Nanobody variants against a bacterial VOC family protein

A protein surface that mixes greasy side chains, charges of both signs and exposed backbone is awkward to bind: a partner must cover the nonpolar parts without leaving buried polar groups unpaired. This site on a bacterial VOC family protein posed that problem across a helix, a proline-containing loop and neighboring strands. All structures and binding changes described here were predicted by computation, and none was measured.

Target sequence: MEARFGHVNLVARDWRALAAFYIRVFGCSLVPPERDYQGPELSAGTGVPEAALRGVHLRLPGLGSEGPTLEIYEYAQELDRPPSAANRHGFGHLAFAVPDVEAARSIVLGEGGEPVGDVVTLQTSDGRHVTWAYVTDPEGNILELQSWAPA

Starting nanobody: QVQLVESGGGLVQPGGSLRLSCVASGFTISSIEGSSLGWFRQAPGKEREGLSLILGKDPSLTSYSDSVKGRFTISRDNAKNTVYLQMNSLKPEDTAVYYCVAFISSKGNSTDYWGQGTQVTVSS

In silico complex, binder last:
Amino acid sequence: MEARFGHVNLVARDWRALAAFYIRVFGCSLVPPERDYQGPELSAGTGVPEAALRGVHLRLPGLGSEGPTLEIYEYAQELDRPPSAANRHGFGHLAFAVPDVEAARSIVLGEGGEPVGDVVTLQTSDGRHVTWAYVTDPEGNILELQSWAPA
Amino acid sequence: QVQLVESGGGLVQPGGSLRLSCVASGFTISSIEGSSLGWFRQAPGKEREGLSLILGKDPSLTSYSDSVKGRFTISRDNAKNTVYLQMNSLKPEDTAVYYCVAFISSKGNSTDYWGQGTQVTVSS
């Protein structure tokens, strides 16, 4: 079987506000059209009774016009979730490579995100340095900001 | 009926600027939920490339492709029902036909409307 990575999905309380965050902070771009789905096929496919959703795909930065997307959907019927934690079972985080982790962290926090941990720098076995930090987007999804420097 | 009419194309030297306009009729840009407007281009022998989009109901939501980010700016004037593309620092590779496009989604249906295109040529 051949596979190609297509997208990652976030289920949002407010898809427009969340999409705006990823566009402003990380330079994602809108992939038309806006999605507006409902009906029995959607309910059967998602396993959500009477499923209805709206949202959009965003092209993730740095991988060209045919690269993977971030899919942000808002369902009419929502379920709450536990608070975010780096060690909670499930999908952990998305990572974005940025030029300056401290600067990017400040931007995330100013745009409604929250800190998860401190900024740290580690030297890897090949002598390079990685600086990274965990933050959340405005809806509590964990993001990793990272930058690499040569040895 | 929905119509989009582009204007503002032409010949420009590298490093120059142009401002494209797209006048919409048959719908009001600011009033339709699920609508977005933007710009695509097609260079000879290449596929259409999406450049920039702006949402109809939320004009603060704009986005750009990597190829034009930082050089091109999308905006709109609701009173004139018009979307603009300000193109700065133009390069020969920006030579293409530029299309205004509207994507209108409603209740699971999506329709796209395209203008006829305006030629932009960047040449010394």

Residues are numbered sequentially along each chain, not by an antibody scheme. Each variant was made from the template, the best design up to that point, and every swap was in the nanobody.

The first variant carried L61→F in CDR2, where leucine rested against A20 of the target's helix. It was a far poorer predicted binder than the start and had no reliable docked arrangement. The rigid aromatic ring may have been too bulky for the space beside the helix.

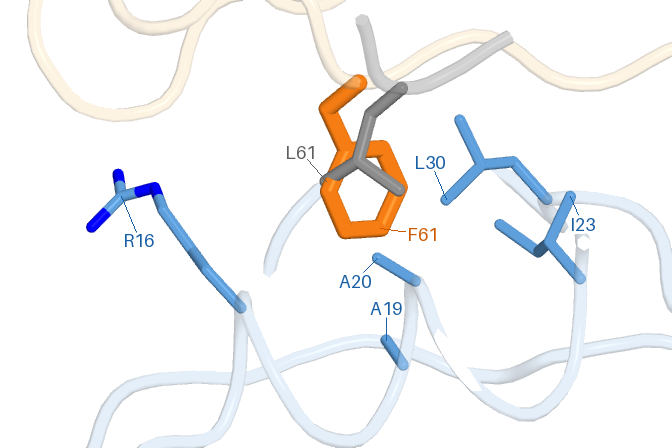
L61→F, with the old side chain in gray, the new one in orange, and target R16, A19, A20, I23 and L30 in blue. Only one of the repeated predictions is pictured each time, with dashes for its possible hydrogen bonds; the description keeps to bonds found in a majority of the models.

L61→H changed the same leucine, alongside S105→W in CDR3, where serine hydrogen-bonded to the backbone of target E34. The pair made a much poorer predicted binder, which could not be placed with confidence. Either a polar ring against the helix or a large indole against the backbone could have been responsible.

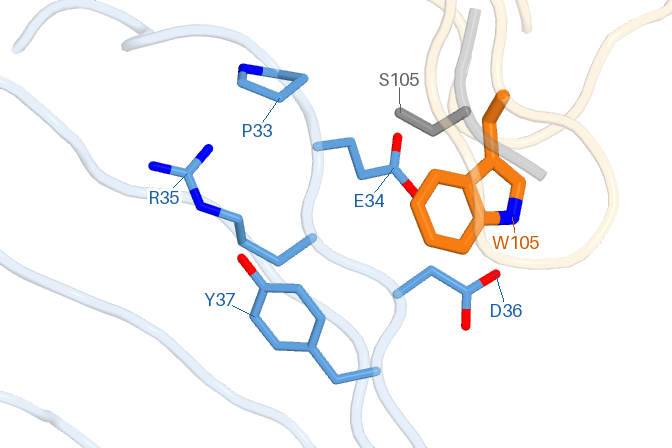
S105→W, laid onto the template's pose, with target P33, E34, R35, D36 and Y37.

In CDR2, L53→K and L55→R replaced one leucine that lay against target L30 and P32 and another that grazed L30. This variant was a far poorer predicted binder, and its position on the target was uncertain. Putting two positive charges against nonpolar residues probably carried a heavy cost in shedding water.

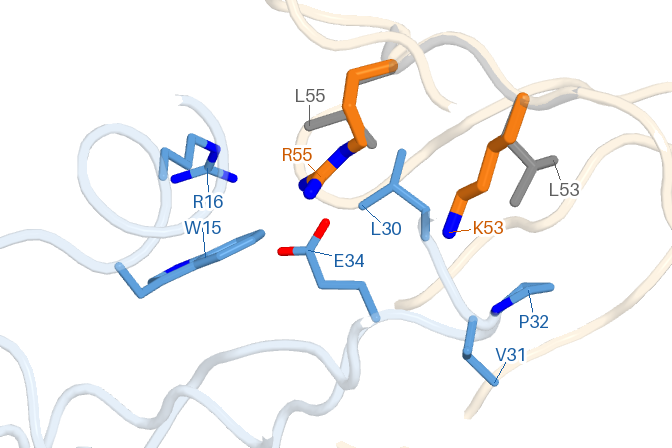
L53→K and L55→R, overlaid on the template's pose, near target W15, R16, L30 and P32.

G34→K added a long side chain in CDR1, where glycine only brushed target R16 and E34. As a predicted binder it was about equal to the template, which stayed unchanged. The lysine met target E34 and formed a salt bridge with D36, while nanobody L55 reached target W15. However, nanobody E33 lost its salt bridge to target R16, and K107 its backbone hydrogen bond to target D36, so gains and losses may have cancelled.

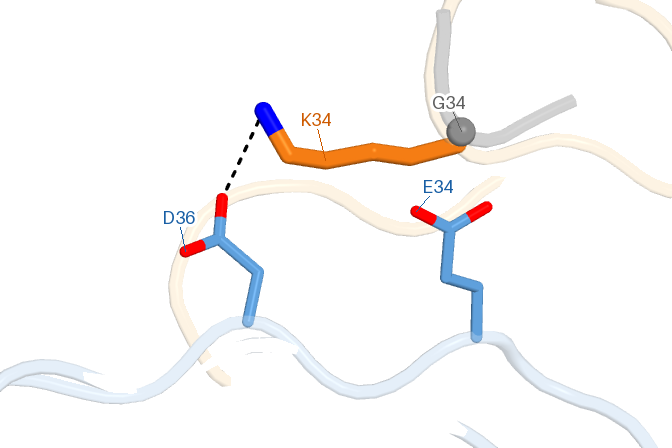
G34→K beside target E34 and D36.

G34→S put a small polar side chain on that same lightly engaged glycine. The result was a better predicted binder and became the template. Serine settled against target E34, nanobody E33 added a backbone hydrogen bond to target R16 and contact with R54, and nanobody L61 reached target L30. This single swap seems to have helped its neighbors seat more closely.

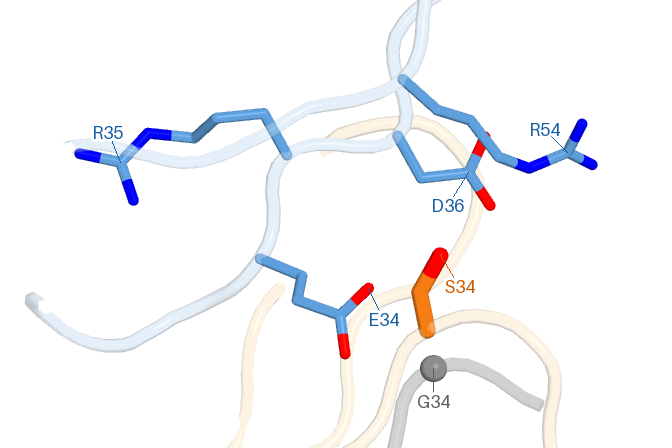
G34→S with target E34, R35, D36 and R54.

Next, L53→F altered the leucine on target L30 and P32, and G108→L altered a CDR3 glycine whose backbone hydrogen-bonded to that of target D36. A far poorer predicted binder resulted. Phenylalanine kept the same partners, and nanobody K107 gained target Q38, but L108 lay on target Y37 without the backbone bond. Nanobody S34 also lost target E34, and L61 lost target R16. The added bulk plausibly shifted the whole interface.

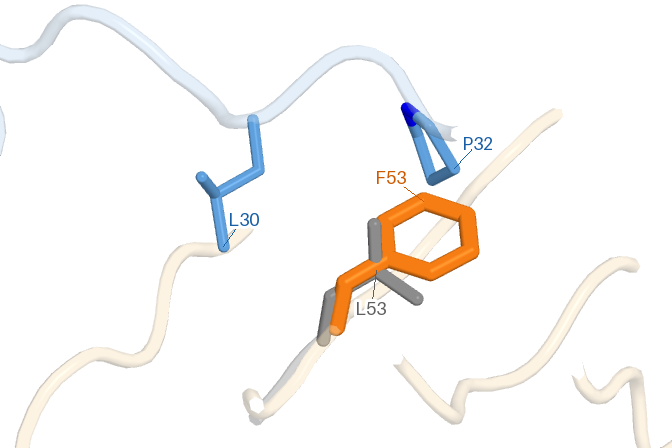
L53→F against target L30 and P32.

L53→Y, again facing target L30 and P32, came with S110→W in CDR3, where serine touched target P33. This was a poorer predicted binder than the template. Both rings kept the old partners, and nanobody S34 gained a hydrogen bond to target R54. The contacts did not explain the decline.

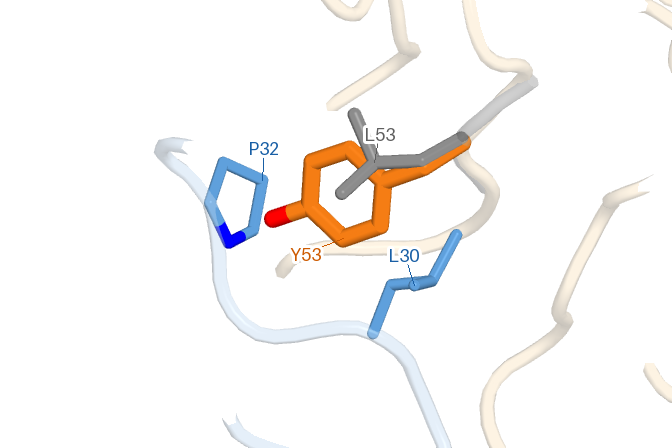
L53→Y against target L30 and P32.

S105→D and S106→G changed adjacent serines, the first bonded to the backbone of target E34 and the second just reaching target D36. The variant was a much poorer predicted binder, with no dependable pose. Aspartate cannot donate a hydrogen bond as a hydroxyl can, which may have mattered, and glycine may have loosened the loop.

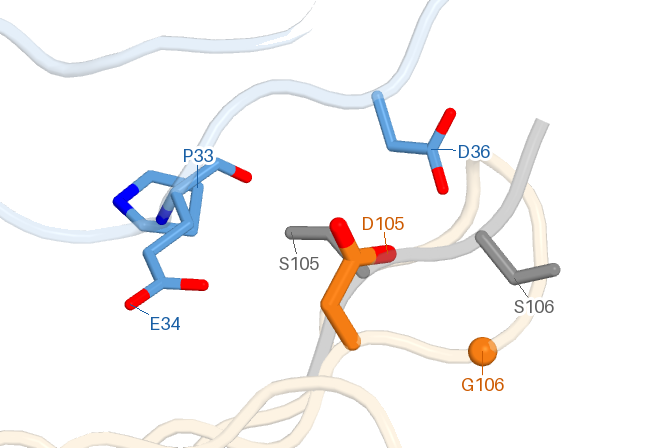
S105→D and S106→G near target P33, E34 and D36.

E33→W replaced the CDR1 glutamate that held target R16 through a salt bridge and a backbone hydrogen bond and leaned on R54. With it came L61→I, at a leucine by then touching target R16, A20, I23 and L30. Together they gave a poorer predicted binder. Tryptophan kept the backbone bond and the R54 contact but not the salt bridge, isoleucine retained only R16 and A20, and nanobody S34 left target E34. The missing charge pair was a likely contributor, though it was not isolated.

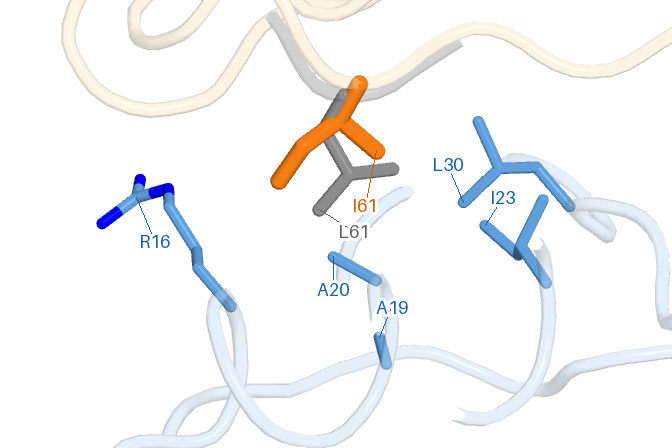
L61→I among target R16, A19, A20, I23 and L30.

S36→H changed a CDR1 serine at the fringe of target P32 and E34, while S105→L changed the serine bonded to the backbone of E34. This combination was a far poorer predicted binder and yielded no trustworthy complex. Leucine's lack of a hydroxyl could have been costly, and histidine may have crowded the target's loop.

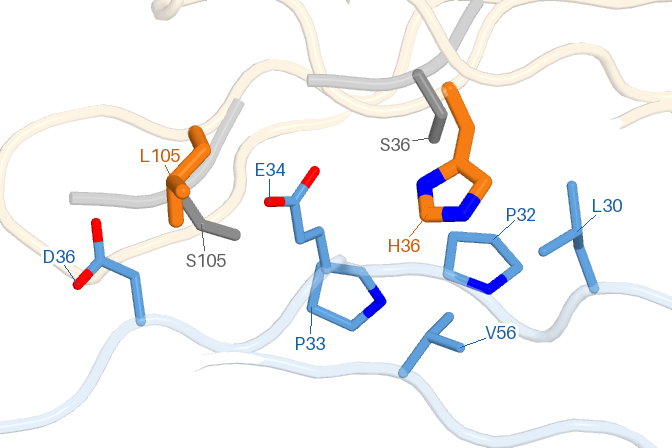
S36→H and S105→L with target L30, P32, P33, E34, D36 and V56.

E33→S and S34→N replaced the glutamate engaging target R16 and R54 and the serine resting on target E34. The variant was a much poorer predicted binder, its docking unresolved. A short, neutral serine presumably gave up the salt bridge, although asparagine may also have fitted badly.

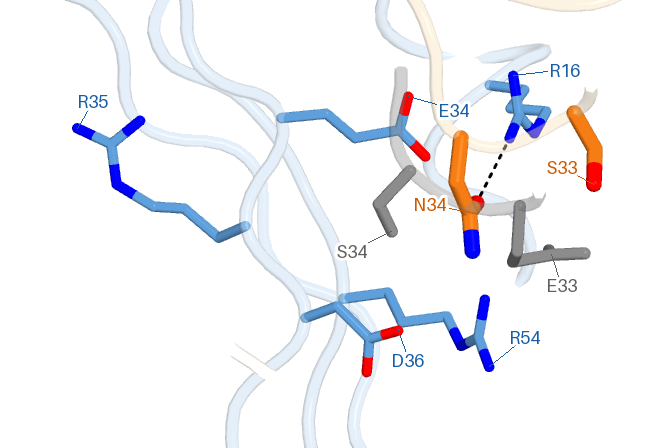
E33→S and S34→N near target R16, E34, R35, D36 and R54.

L61→I, at the leucine touching target R16, A20, I23 and L30, was then paired with K107→Y, at a CDR3 lysine joined backbone to backbone with target D36. This variant was a better predicted binder, and both swaps entered the template. Isoleucine again touched only target R16 and A20, while tyrosine lay against target Q38 in place of the backbone bond. That new packing may have helped, but neither swap could be credited alone.

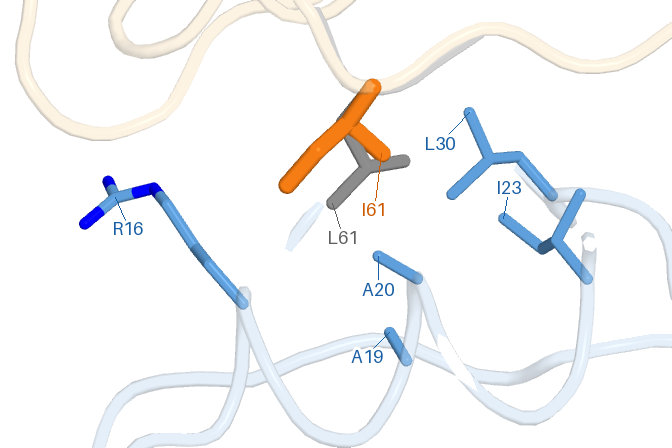
L61→I beside target R16, A19, A20, I23 and L30.

E33→S and I61→A shortened two neighbors of target R16: the glutamate that paired with it and touched R54, and the isoleucine that covered it and A20. The outcome was a far poorer predicted binder with no well-defined placement. Removing charge and nonpolar surface together probably left too little to hold the helix.

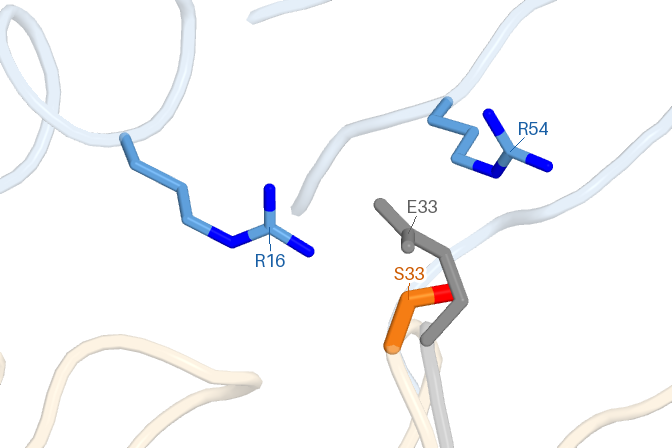
E33→S, superimposed on the template's pose, with target R16 and R54.

S105→I and Y107→A replaced the serine bonded to the backbone of target E34 and the tyrosine on target Q38. They produced a much poorer predicted binder. Isoleucine touched target E34 and R35 without the hydrogen bond, alanine found no lasting partner, and nanobody G108 lost its backbone bond to target D36. Nonpolar contact apparently could not make up for the lost pairing along CDR3.

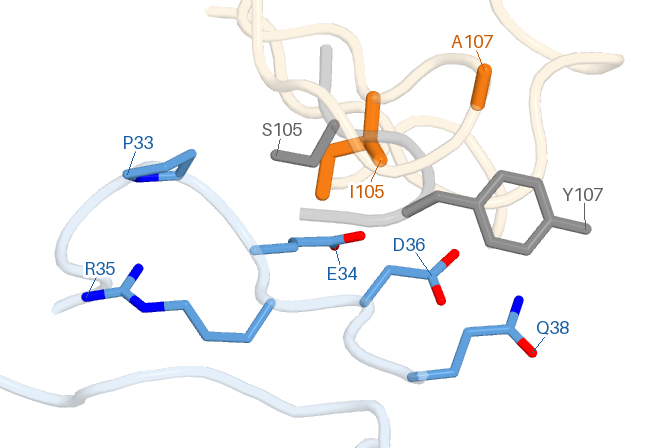
S105→I and Y107→A with target P33, E34, R35, D36 and Q38.

L55→K changed the CDR2 leucine that by then covered target W15, R16 and L30, and F103→S changed the CDR3 ring lying over target P32 and P33. A far poorer predicted binder emerged, with no convincing fit to the target. Lysine would have brought a positive charge beside R16 and its nonpolar neighbors, and serine would have uncovered the prolines. Either could account for the loss.

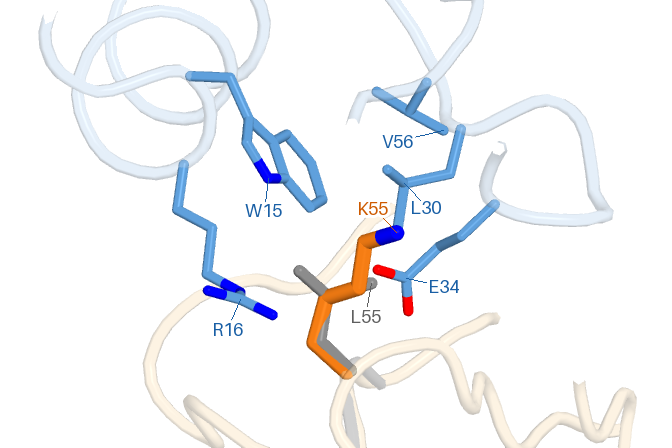
L55→K, placed on the template's pose, with target W15, R16, L30, E34 and V56.

S105→Y and S110→Y put rings at the serines that met the backbone of target E34 and the neighboring P33, respectively. This too was a far poorer predicted binder. Y105 instead contacted target D36 and bonded to its backbone, Y110 stayed on P33, and nanobody E33 gained a salt bridge to target R54. Meanwhile nanobody F103 lost target P33, and G108 its backbone bond to D36, suggesting that the rings displaced CDR3.

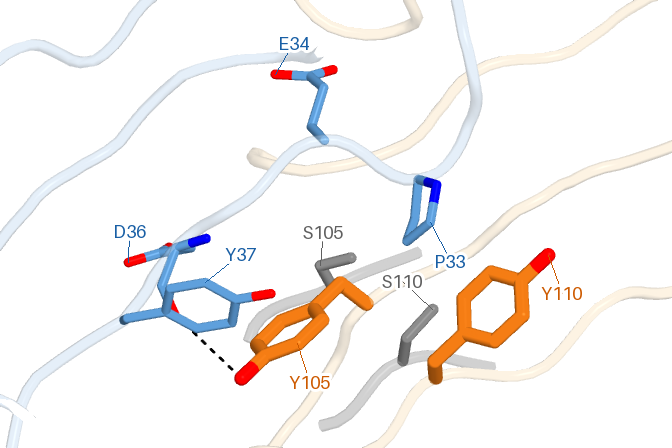
S105→Y and S110→Y near target P33, E34, D36 and Y37.

S34→D replaced the CDR1 serine, which in this template rested on target D36, and Y107→M replaced the tyrosine on target Q38. The two swaps gave a poorer predicted binder. Methionine kept the Q38 contact and added a backbone hydrogen bond to target D36. Aspartate still touched D36 and formed salt bridges with target R16 and R54, but it sat close to the negative charges of target E34 and D36, and nanobody E33 no longer leaned on R54. Repulsion may have outweighed the new attractions.

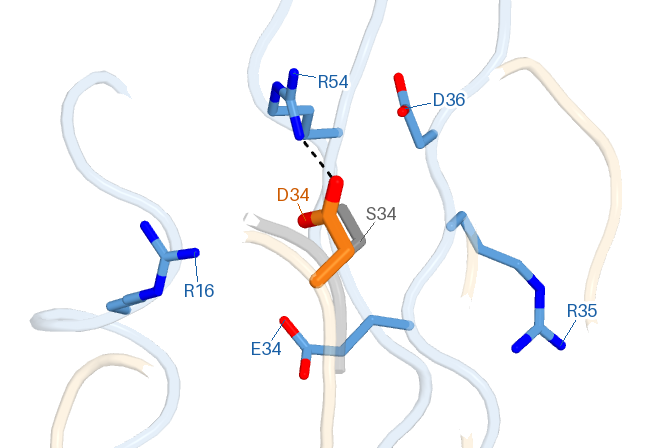
S34→D among target R16, E34, R35, D36 and R54.

S35→I changed a CDR1 serine whose backbone hydrogen-bonded to target E34, and Y107→K returned the tyrosine on target Q38 to the starting lysine. The variant was a better predicted binder and became the template. Isoleucine made only glancing contact with target E34, while the backbone of K107 again hydrogen-bonded to target D36, including to its backbone. The restored pairing may have helped, or isoleucine may have steadied CDR1, but the swaps were not tested separately.

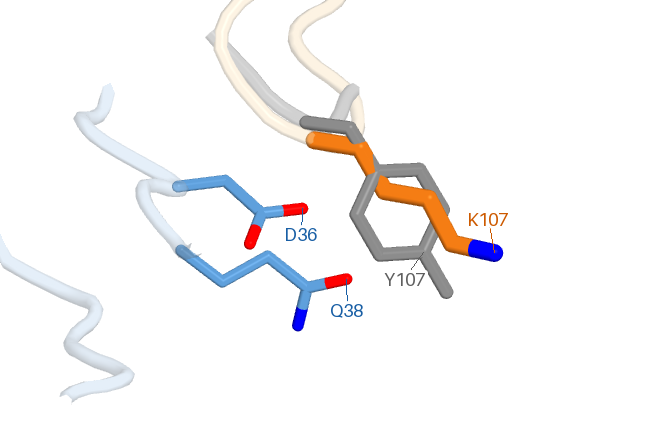
Y107→K with target D36 and Q38.

That variant was the best overall and a far better predicted binder than the start, with a confidently modelled interface. It differed from the start by G34→S, S35→I and L61→I.

Final nanobody: QVQLVESGGGLVQPGGSLRLSCVASGFTISSIESISLGWFRQAPGKEREGLSLILGKDPSITSYSDSVKGRFTISRDNAKNTVYLQMNSLKPEDTAVYYCVAFISSKGNSTDYWGQGTQVTVSS

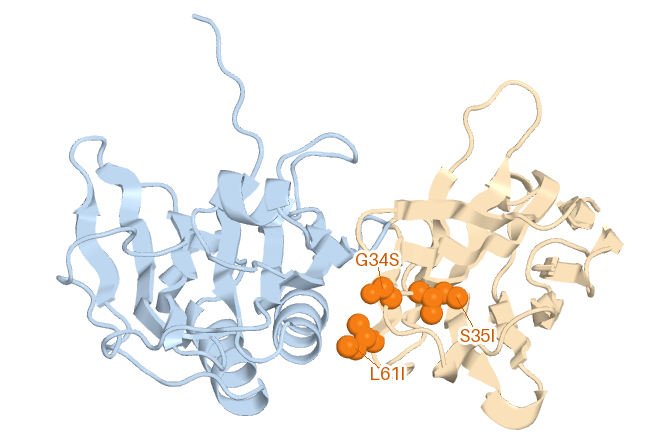
The whole final complex, with the target in pale blue, the nanobody in pale orange and the side chains that differ from the start as orange spheres.

The predictions favored a nanobody with moderately sized nonpolar side chains in CDR2: L53 on target L30 and P32, L55 on target W15, R16 and L30, and I61 on target R16 and A20. Nanobody F103 covered the two target prolines, K57 lay against target R16, and framework S63 nestled by target I23, S29 and L30 while bonding to the backbone of L30. In CDR1, the preferred residues were a glutamate at 33 to pair with target R16 and a small, neutral serine at 34. Along CDR3, the predictions favored close backbone pairing, with S105 bonded to target E34, K107 and G108 to target D36, and a small S110 beside target P33.

Because most swaps came in pairs, the cautions about single positions are tentative. The predictions disfavored rings at nanobody positions 53, 61 and 110, positive charges at 53 and 55, loss of the acid at 33 or the ring at 103, and an extra acid at 34. Every variant that replaced S105 or G108 was a far poorer predicted binder, suggesting that this stretch of the target suits small residues that can reach its backbone.